# Mutations in a nanobody designed against YlxQ

The target was the putative ribosomal protein YlxQ from Clostridia.

Target sequence: MNNMKNIYSLLGISQKAGKVVSGETKTEWAVRRGKVNLVIIAADSSENTIKKFITLCQNYNVEYRVFGEKDKIGHSIGKNRRAVIAISDPNLTKVIIAKIDSKQFC

Starting nanobody, numbered sequentially like the target: QVQLQESGGGLVQAGGSLRLSCAASGSNFIILSTGWYRQAPGKLRELVAAIFGGDRTKYADSVKGRFTISRDNAKNTVYLQMNSLKAEDTAVYYCNAGAYVNGRVEDYWGQGTQVTVSS

In silico complex, binder last:
């Protein structure tokens, strides 16, 4: 799980850099306005939440990943549990998705 | 529960083309990512191509420029278009998917489809 700790740390770095939008309502509006590069949906979110945000991101051509747990995502950005967050930086996005994806298909 | 079914394998002459399909079925699932692996007798299973969220793709160096992965989300189906086939592409091709099921992301495997490239 060293990769998981690195991903949560990158979320924290992103928050300190002012590059995180958090919460379902704020994230939805940010996606619709083209203000974010990556949406992260916690893996322990409800099926309805996951479907909603996958469909939303596909419609607006925004990157998305289902990753992590609500409590750990919230903690990584200094907040309570969060089902959905987004990253508003292209370079942070590339690094984060590379680390998430490196766990798959190995 | 998710079941993955590969199809489209068969015998083809070198230089030819095949299109593999991986269809996902079951109840209460969401496909997040899909990969194609292959395994020839006596060799380790290797990743051939993968497709992730946002349609990010990844290819083994040995197939770049010849193979294309794509998906149809409405049909829960992922395709592998294989062009300019070589004898070394002969293998059983397996579909693997990361899927959300009941609050959890887990990996699922198909049973494989044989691709045989004759010279």
């Amino acid at each position: 799980m060293n990769n998981m700790k690195n991903i949560y740390s990158l979320l924290g770095i992103s928050q300190k850099a002012g590059k995180v939008v958090s919460g379902e309502t704020k994230t939805e509006w940010a996606v619709r306005r083209g203000k974010v590069n990556l949406v992260i949906i916690a893996a322990d979110s409800s099926e309805n939440t996951i479907k909603k945000f996958i469909t939303l991101c596909q419609n607006y051509n925004v990157e998305y990943r289902v990753f992590g747990e609500k409590d750990k995502i919230g903690h990584s950005i200094g907040k309570n549990r969060r089902a959905v967050i987004a990253i508003s930086d292209p370079n942070l996005t590339k690094v984060i998705i590379a680390k998430i994806d490196s766990k798959q298909f190995c | 529960q998710v079941q993955l079914q590969e199809s489209g394998g068969g015998l083809v002459q070198a230089g030819g083309s095949l299109r593999l399909s991986c269809a996902a079925s079951g109840s209460n699932f969401i496909i997040l990512s899909t990969g194609w692996y292959r395994q020839a007798p006596g060799k380790l299973r290797e990743l051939v191509a993968a497709i992730f969220g946002g349609d990010r793709t990844k290819y083994a160096d040995s197939v770049k420029g010849r193979f294309t992965i794509s998906r149809d989300n409405a049909k829960n189906t992922v395709y592998l278009q294989m062009n300019s086939l070589k004898a070394e592409d002969t293998a059983v091709y397996y579909c693997n998917a990361g899927a959300y099921v009941n609050g959890r992301v887990e990996d699922y495997w198909g049973q494989g489809t044989q691709v045989t490239v004759s010279s």

Nothing was tested at the bench; all structures and effects on binding are model predictions.

## S33K and G53R

The S33K/G53R mutant was strongly disfavored by the calculation. In the starting nanobody, S33 in CDR1 hydrogen-bonded to target Q104 and lay against F105, while the backbone of G53 in CDR2 hydrogen-bonded to target R65. The mutant could not be placed reliably on the target. Long, positive side chains may have crowded both sites, and either mutation could have been responsible.

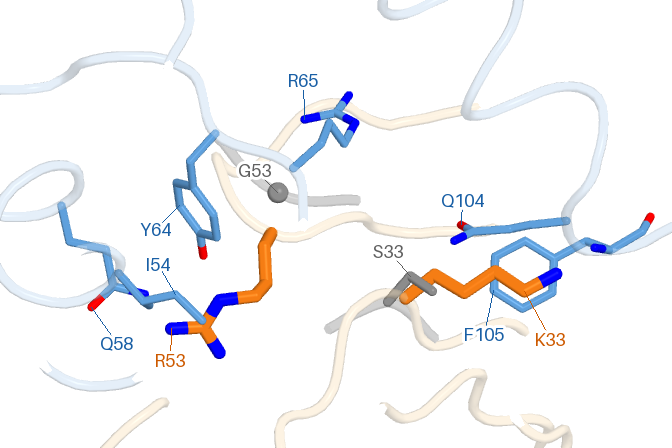
G53R and S33K are overlaid on the earlier pose near target R65, Q104 and F105, with old side chains gray, new ones orange and target residues blue. Only one of the repeated predictions is pictured each time, with dashes for its possible hydrogen bonds; the text goes by what most predictions agree on, which may be fewer bonds.

## L32N and S33G

L32N with S33G was predicted to bind more weakly than the starting design, which remained the best so far. CDR1 residue L32 had packed against target V66; N32 instead made a backbone hydrogen bond to target Q104. G33 only grazed Q104 and F105. Target F105 also lost its backbone hydrogen bond with nanobody Y37 and its packing with nanobody N96, so the new bond apparently did not make up for a looser fit.

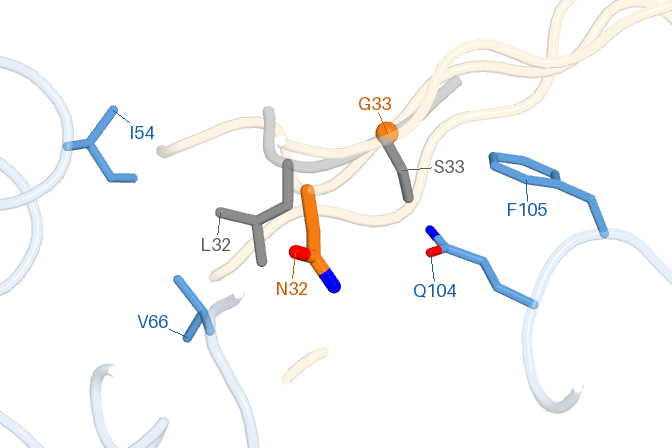
L32N and S33G are shown with target V66, Q104 and F105.

## L32Y and S33A

Combining L32Y and S33A was expected to reduce affinity sharply. Y32 found no stable contact to replace leucine's packing on target V66. A33 still touched target F105 but lacked the hydroxyl that had bonded to Q104. Either loss could have contributed.

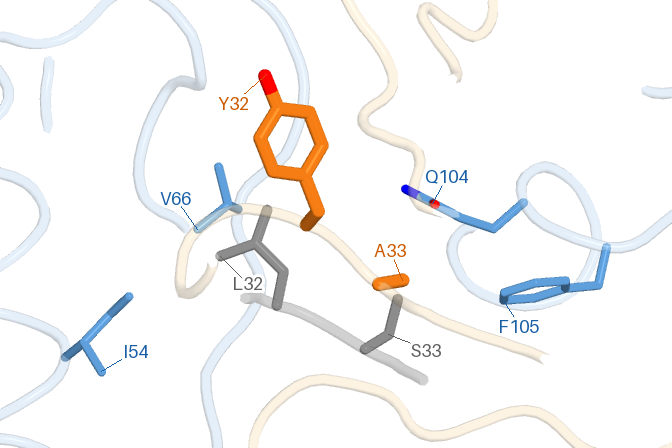
S33A and L32Y appear beside target V66, Q104 and F105.

## F52Q and Y100P

F52Q and Y100P together were predicted to impair binding severely. F52 in CDR2 had rested against target D101, Q104 and F105. Y100 in CDR3 had packed on target E47 and I50 and hydrogen-bonded to the backbone of S45. No dependable binding pose emerged, plausibly because aromatic surface was removed from separate parts of the interface at once.

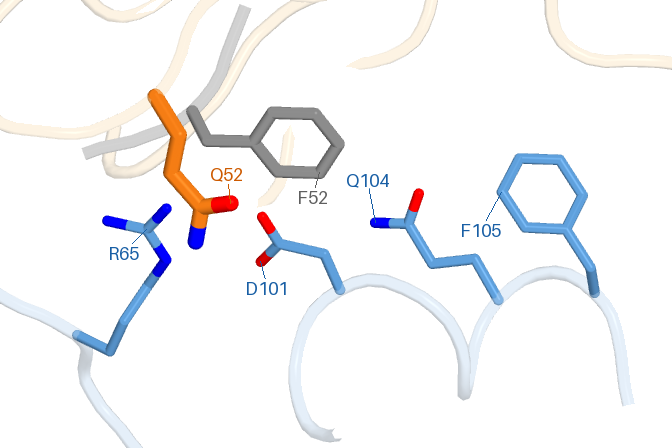
F52Q is shown with target D101, Q104 and F105.

## G53Y and G103S

The calculation heavily disfavored G53Y with G103S, and the position of the nanobody became uncertain. G53 had bonded to target R65 through its backbone, whereas G103 in CDR3 had only brushed target A43 and D44. A tyrosine ring may not have fitted where the main chain came so close to the target, although G103S could also have been at fault.

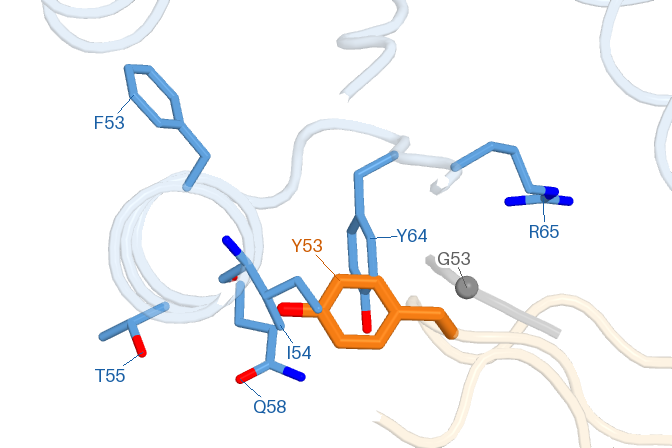
G53Y is overlaid on the earlier pose near target I54, Y64 and R65.

## T34G

T34G was predicted to bind much more weakly. T34 in CDR1 had made only marginal contact with target F105, and glycine made no lasting contact. So small a change does not explain the result. Threonine may have helped hold the neighboring L32 and S33 in place, a role that flexible glycine would fill poorly.

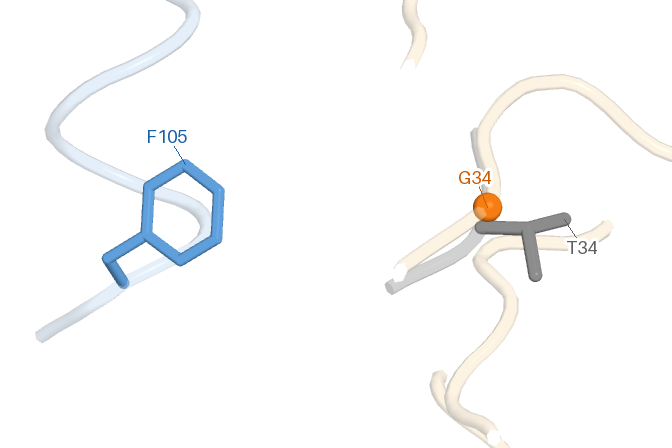
T34G is shown next to target F105.

## R104I

Affinity was expected to fall with R104I. The nanobody's R104, in CDR3, had scarcely reached target A43, and isoleucine had no persistent partner. The contacts offered little explanation, though the loss of charge or a change in loop shape might have mattered.

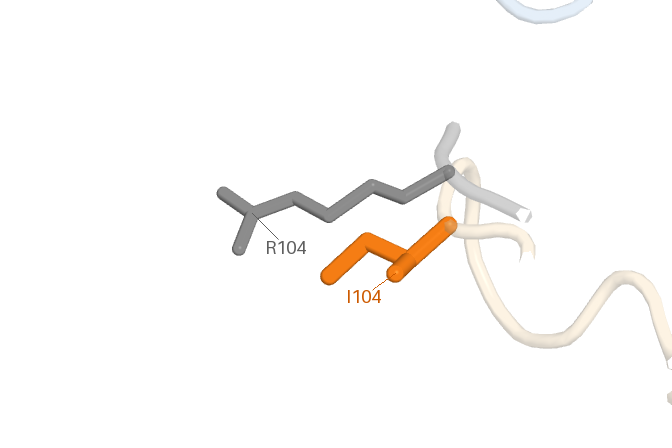
The nanobody's R104I is shown, with no target residue near enough to draw.

## L32W and F52Y

For L32W with F52Y, the model predicted far weaker binding and gave no trustworthy pose. L32 had lain against target V66, and F52 against target D101, Q104 and F105. Both replacements were larger, and tyrosine added a polar hydroxyl. Either could have disturbed an already snug fit.

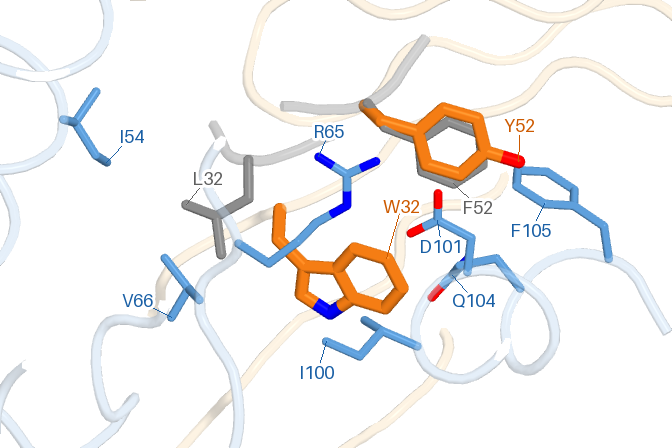
F52Y and L32W are drawn with target V66, D101, Q104 and F105.

## G53R and G54N

G53R paired with G54N was strongly disfavored by the calculation. These adjacent CDR2 glycines had sat along a target strand, G53 bonding to R65 and G54 skimming E63, Y64 and R65. The mutant had no well-defined pose. Glycine permits close approach and unusual backbone angles, and the loop may have needed either property.

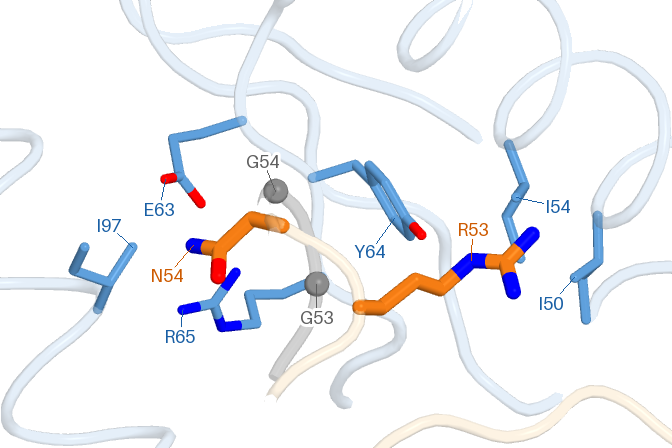
G53R and G54N are overlaid on the earlier pose beside target E63, Y64 and R65.

## G54N

On its own, G54N was predicted to impair binding greatly. Glycine's light contact with target E63, Y64 and R65 gave way to an uncertain placement of the whole nanobody. This mutation was therefore enough for a large predicted loss without G53R, suggesting that a residue can matter for its small size even when it hardly touches the target.

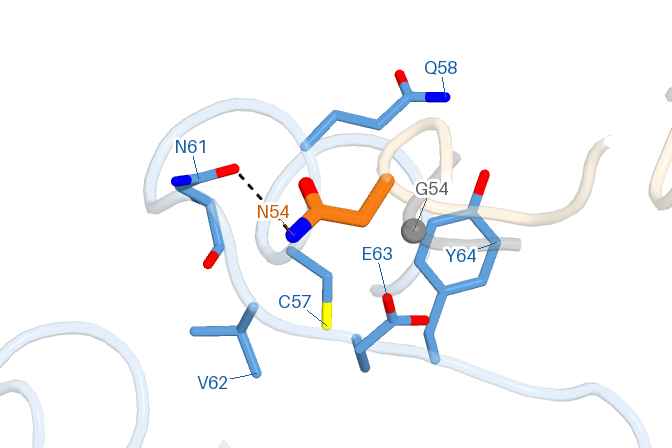
G54N is shown near target Q58, E63 and Y64.

## R104Y

R104Y was expected to reduce affinity substantially. Tyrosine did not keep arginine's faint contact with target A43 or form a stable one of its own. Farther away, nanobody Y37 lost its hydrogen bond to the backbone of target F105, and nanobody N96 lost its packing on that residue. Together with R104I, this suggested an indirect role for the arginine, perhaps in positioning CDR3.

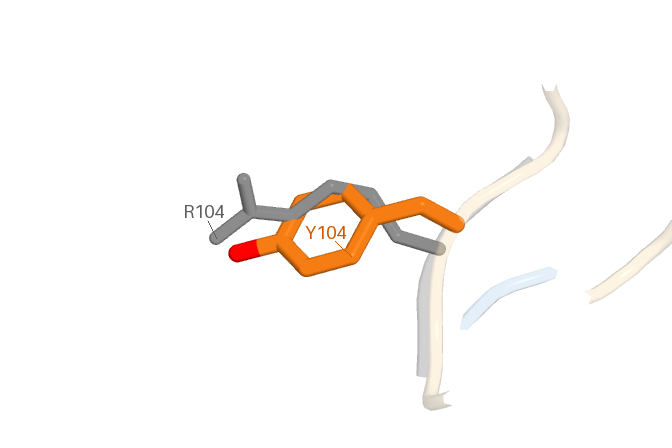
The nanobody's R104Y is shown, with no target residue within drawing range.

## G53S

The G53S mutant was predicted to bind far more weakly. Serine kept the backbone hydrogen bond to target R65, added another to R65, and both packed on target Y64 and bonded to its backbone. However, nanobody Y37 no longer bonded to the backbone of target F105. Even a small side chain may have strained CDR2 or tilted the nanobody, which would fit the results for every larger residue tried here.

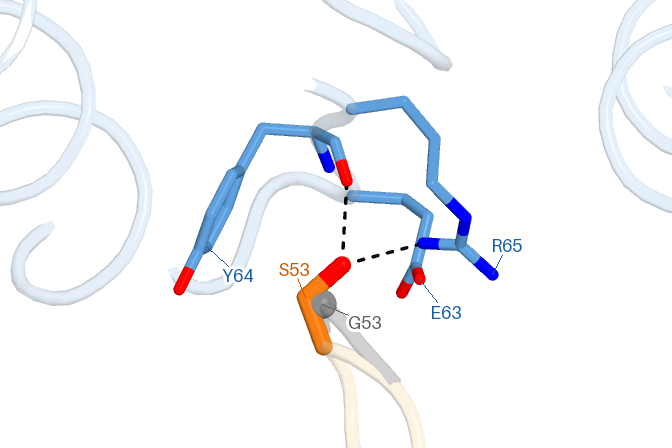
G53S is drawn against target E63, Y64 and R65.

## S33F and Y100L

The calculation disfavored S33F with Y100L by a wide margin and yielded no reliable pose. Phenylalanine put a bulky ring where serine had met target Q104 and F105. Leucine, though hydrophobic, lacked the ring and hydroxyl of Y100, which had packed on target E47 and I50 and bonded to S45. The effects could not be separated.

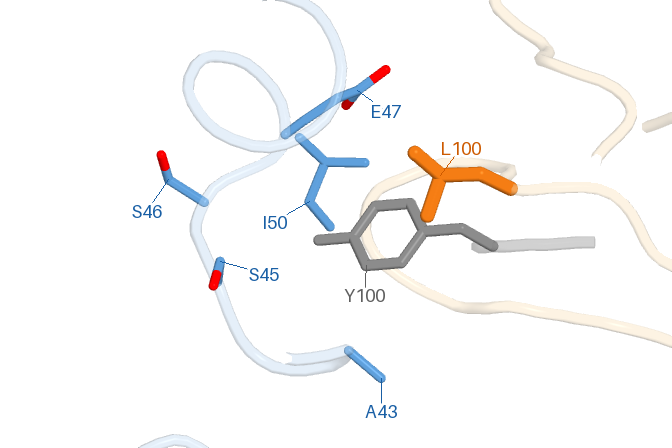
Y100L is shown with target S45, E47 and I50.

## G53F and Y100K

A large drop in affinity was expected for G53F with Y100K, and again the pose was uncertain. Phenylalanine added bulk at the close approach to target R65. Lysine might in principle have paired with target E47, but it was probably a poor substitute for a ring lying against target I50. Either mutation may have been enough.

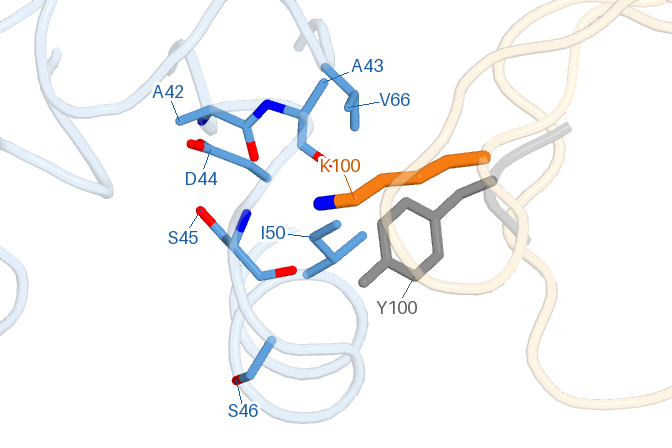
Y100K is overlaid on the earlier pose near target S45, S46 and I50.

## V105L

V105L was predicted to impair binding. The nanobody's V105, in CDR3, had just reached target A43 and V66, and the longer leucine packed against both. Meanwhile, nanobody I30 lost contact with target I50, and nanobody Y37 lost its hydrogen bond to target F105. The extra length may have improved local packing by nudging the rest of the interface out of place.

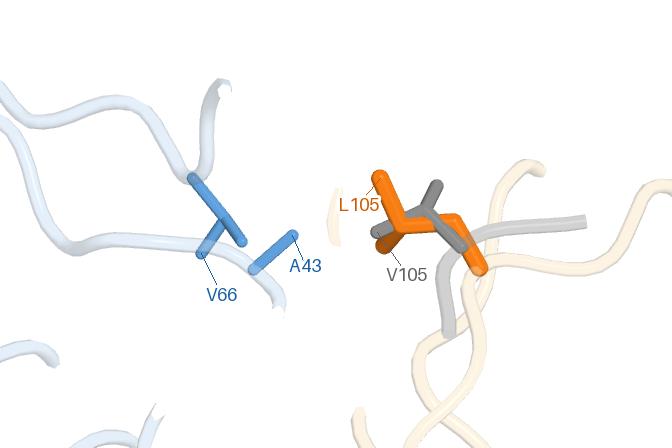
The nanobody's V105L is shown with target A43 and V66.

## S33P and G98Y

S33P with G98Y was predicted to bind more tightly and replaced the starting design as the best so far. P33 gave up serine's hydrogen bond to target Q104 but packed on Q104 and F105. In CDR3, G98 had made no stable contact, whereas Y98 packed on those same target residues. The added packing seemed to outweigh the lost hydrogen bonds, which included that from nanobody Y37 to F105. Proline may also have stiffened CDR1, but neither mutation was tried alone, so the credit belonged to the pair.

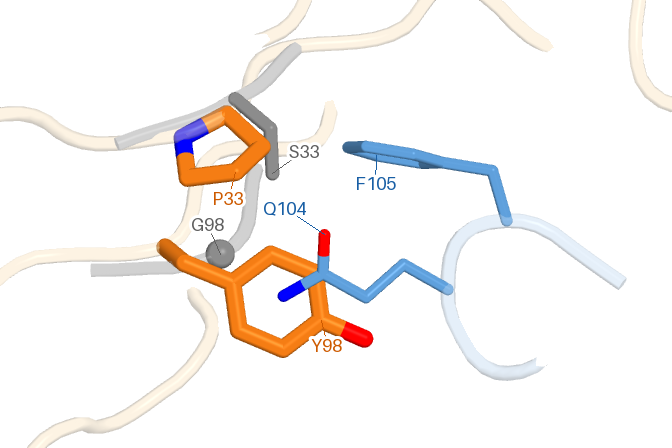
S33P and G98Y are shown with target Q104 and F105.

## N28Y and N96T

Added to the best design so far, N28Y and N96T were expected to reduce affinity, and they were not kept. In CDR1, Y28 packed on target E47, which asparagine had only grazed. In CDR3, T96 touched target F105 as N96 had. The contacts did not account for the predicted loss.

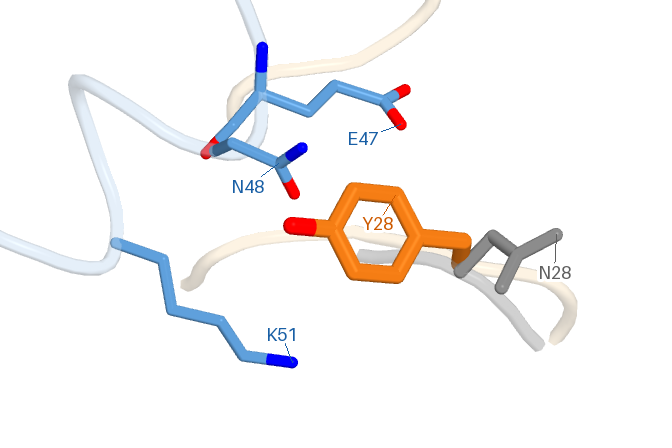
N28Y is drawn near target E47, N48 and K51.

## D107N

The calculation favored D107N over the best design so far, and it was kept alongside S33P and G98Y. Neither aspartate nor asparagine at this CDR3 position held a contact with the target. Elsewhere, nanobody Y37 regained its hydrogen bond to the backbone of target F105 and Y98 formed one too, while N96 stopped packing there. Removing the negative charge may have let CDR3 settle differently around F105.

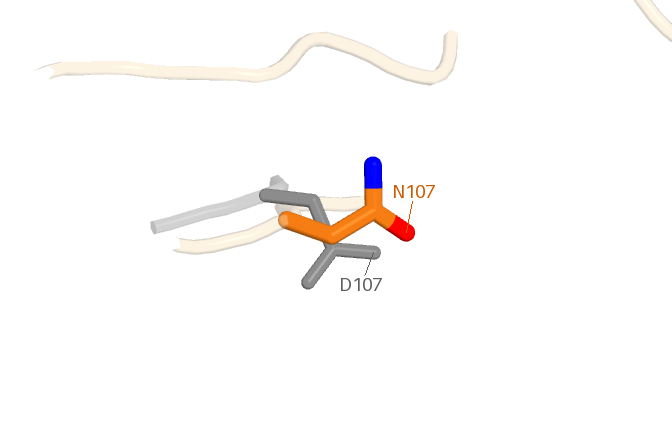
D107N is shown, with no target residue close enough to include.

## The resulting design

The best design overall carried S33P, G98Y and D107N. It was predicted to bind much more tightly than the starting nanobody, and its interface was modelled with confidence.

Final sequence: QVQLQESGGGLVQAGGSLRLSCAASGSNFIILPTGWYRQAPGKLRELVAAIFGGDRTKYADSVKGRFTISRDNAKNTVYLQMNSLKAEDTAVYYCNAYAYVNGRVENYWGQGTQVTVSS

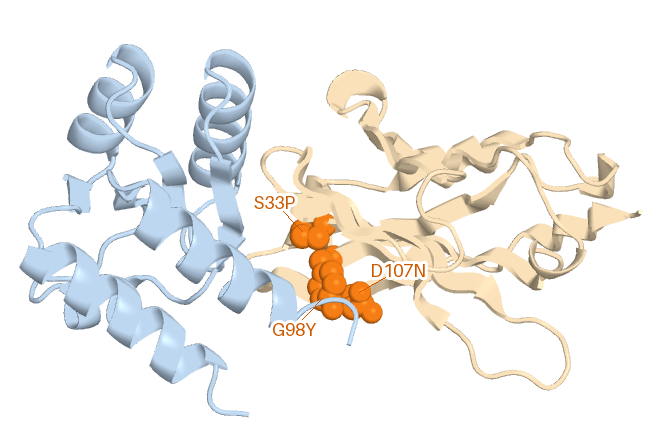
The whole final complex is shown with the target pale blue, the nanobody pale orange and the mutated side chains as orange spheres.

## What YlxQ wants from a binder

Above all, the predictions favored enclosing target F105 with rings and nonpolar side chains. Nanobody P33, Y37, L47, A50, F52 and Y98 surrounded it, with Y37 and Y98 also bonding to its backbone and P33 and Y98 covering target Q104. Neutral asparagine was preferred to aspartate at nanobody position 107, apparently through an indirect effect.

Around this core, the favored design kept aliphatic I30 on target I50 and K51, aliphatic L32 on target V66, and positive R56 in a salt bridge with target D101, despite the like charge of target R65 nearby. Its Y100 packed on target E47 and I50 and bonded to the backbone of S45 and E47. Nanobody positions 32, 52 and 100 were changed only in pairs, and positions 30 and 56 not at all, so their individual requirements remained less certain.

Along the target strand from E63 to R65, the predictions favored glycine at nanobody positions 53 and 54, where even serine or asparagine, respectively, was strongly disfavored. They also argued against stripping the side chain from nanobody T34, replacing its R104 with isoleucine or tyrosine, or lengthening its V105 to leucine. A new local contact was no guarantee of tighter predicted binding, especially when contacts elsewhere were lost.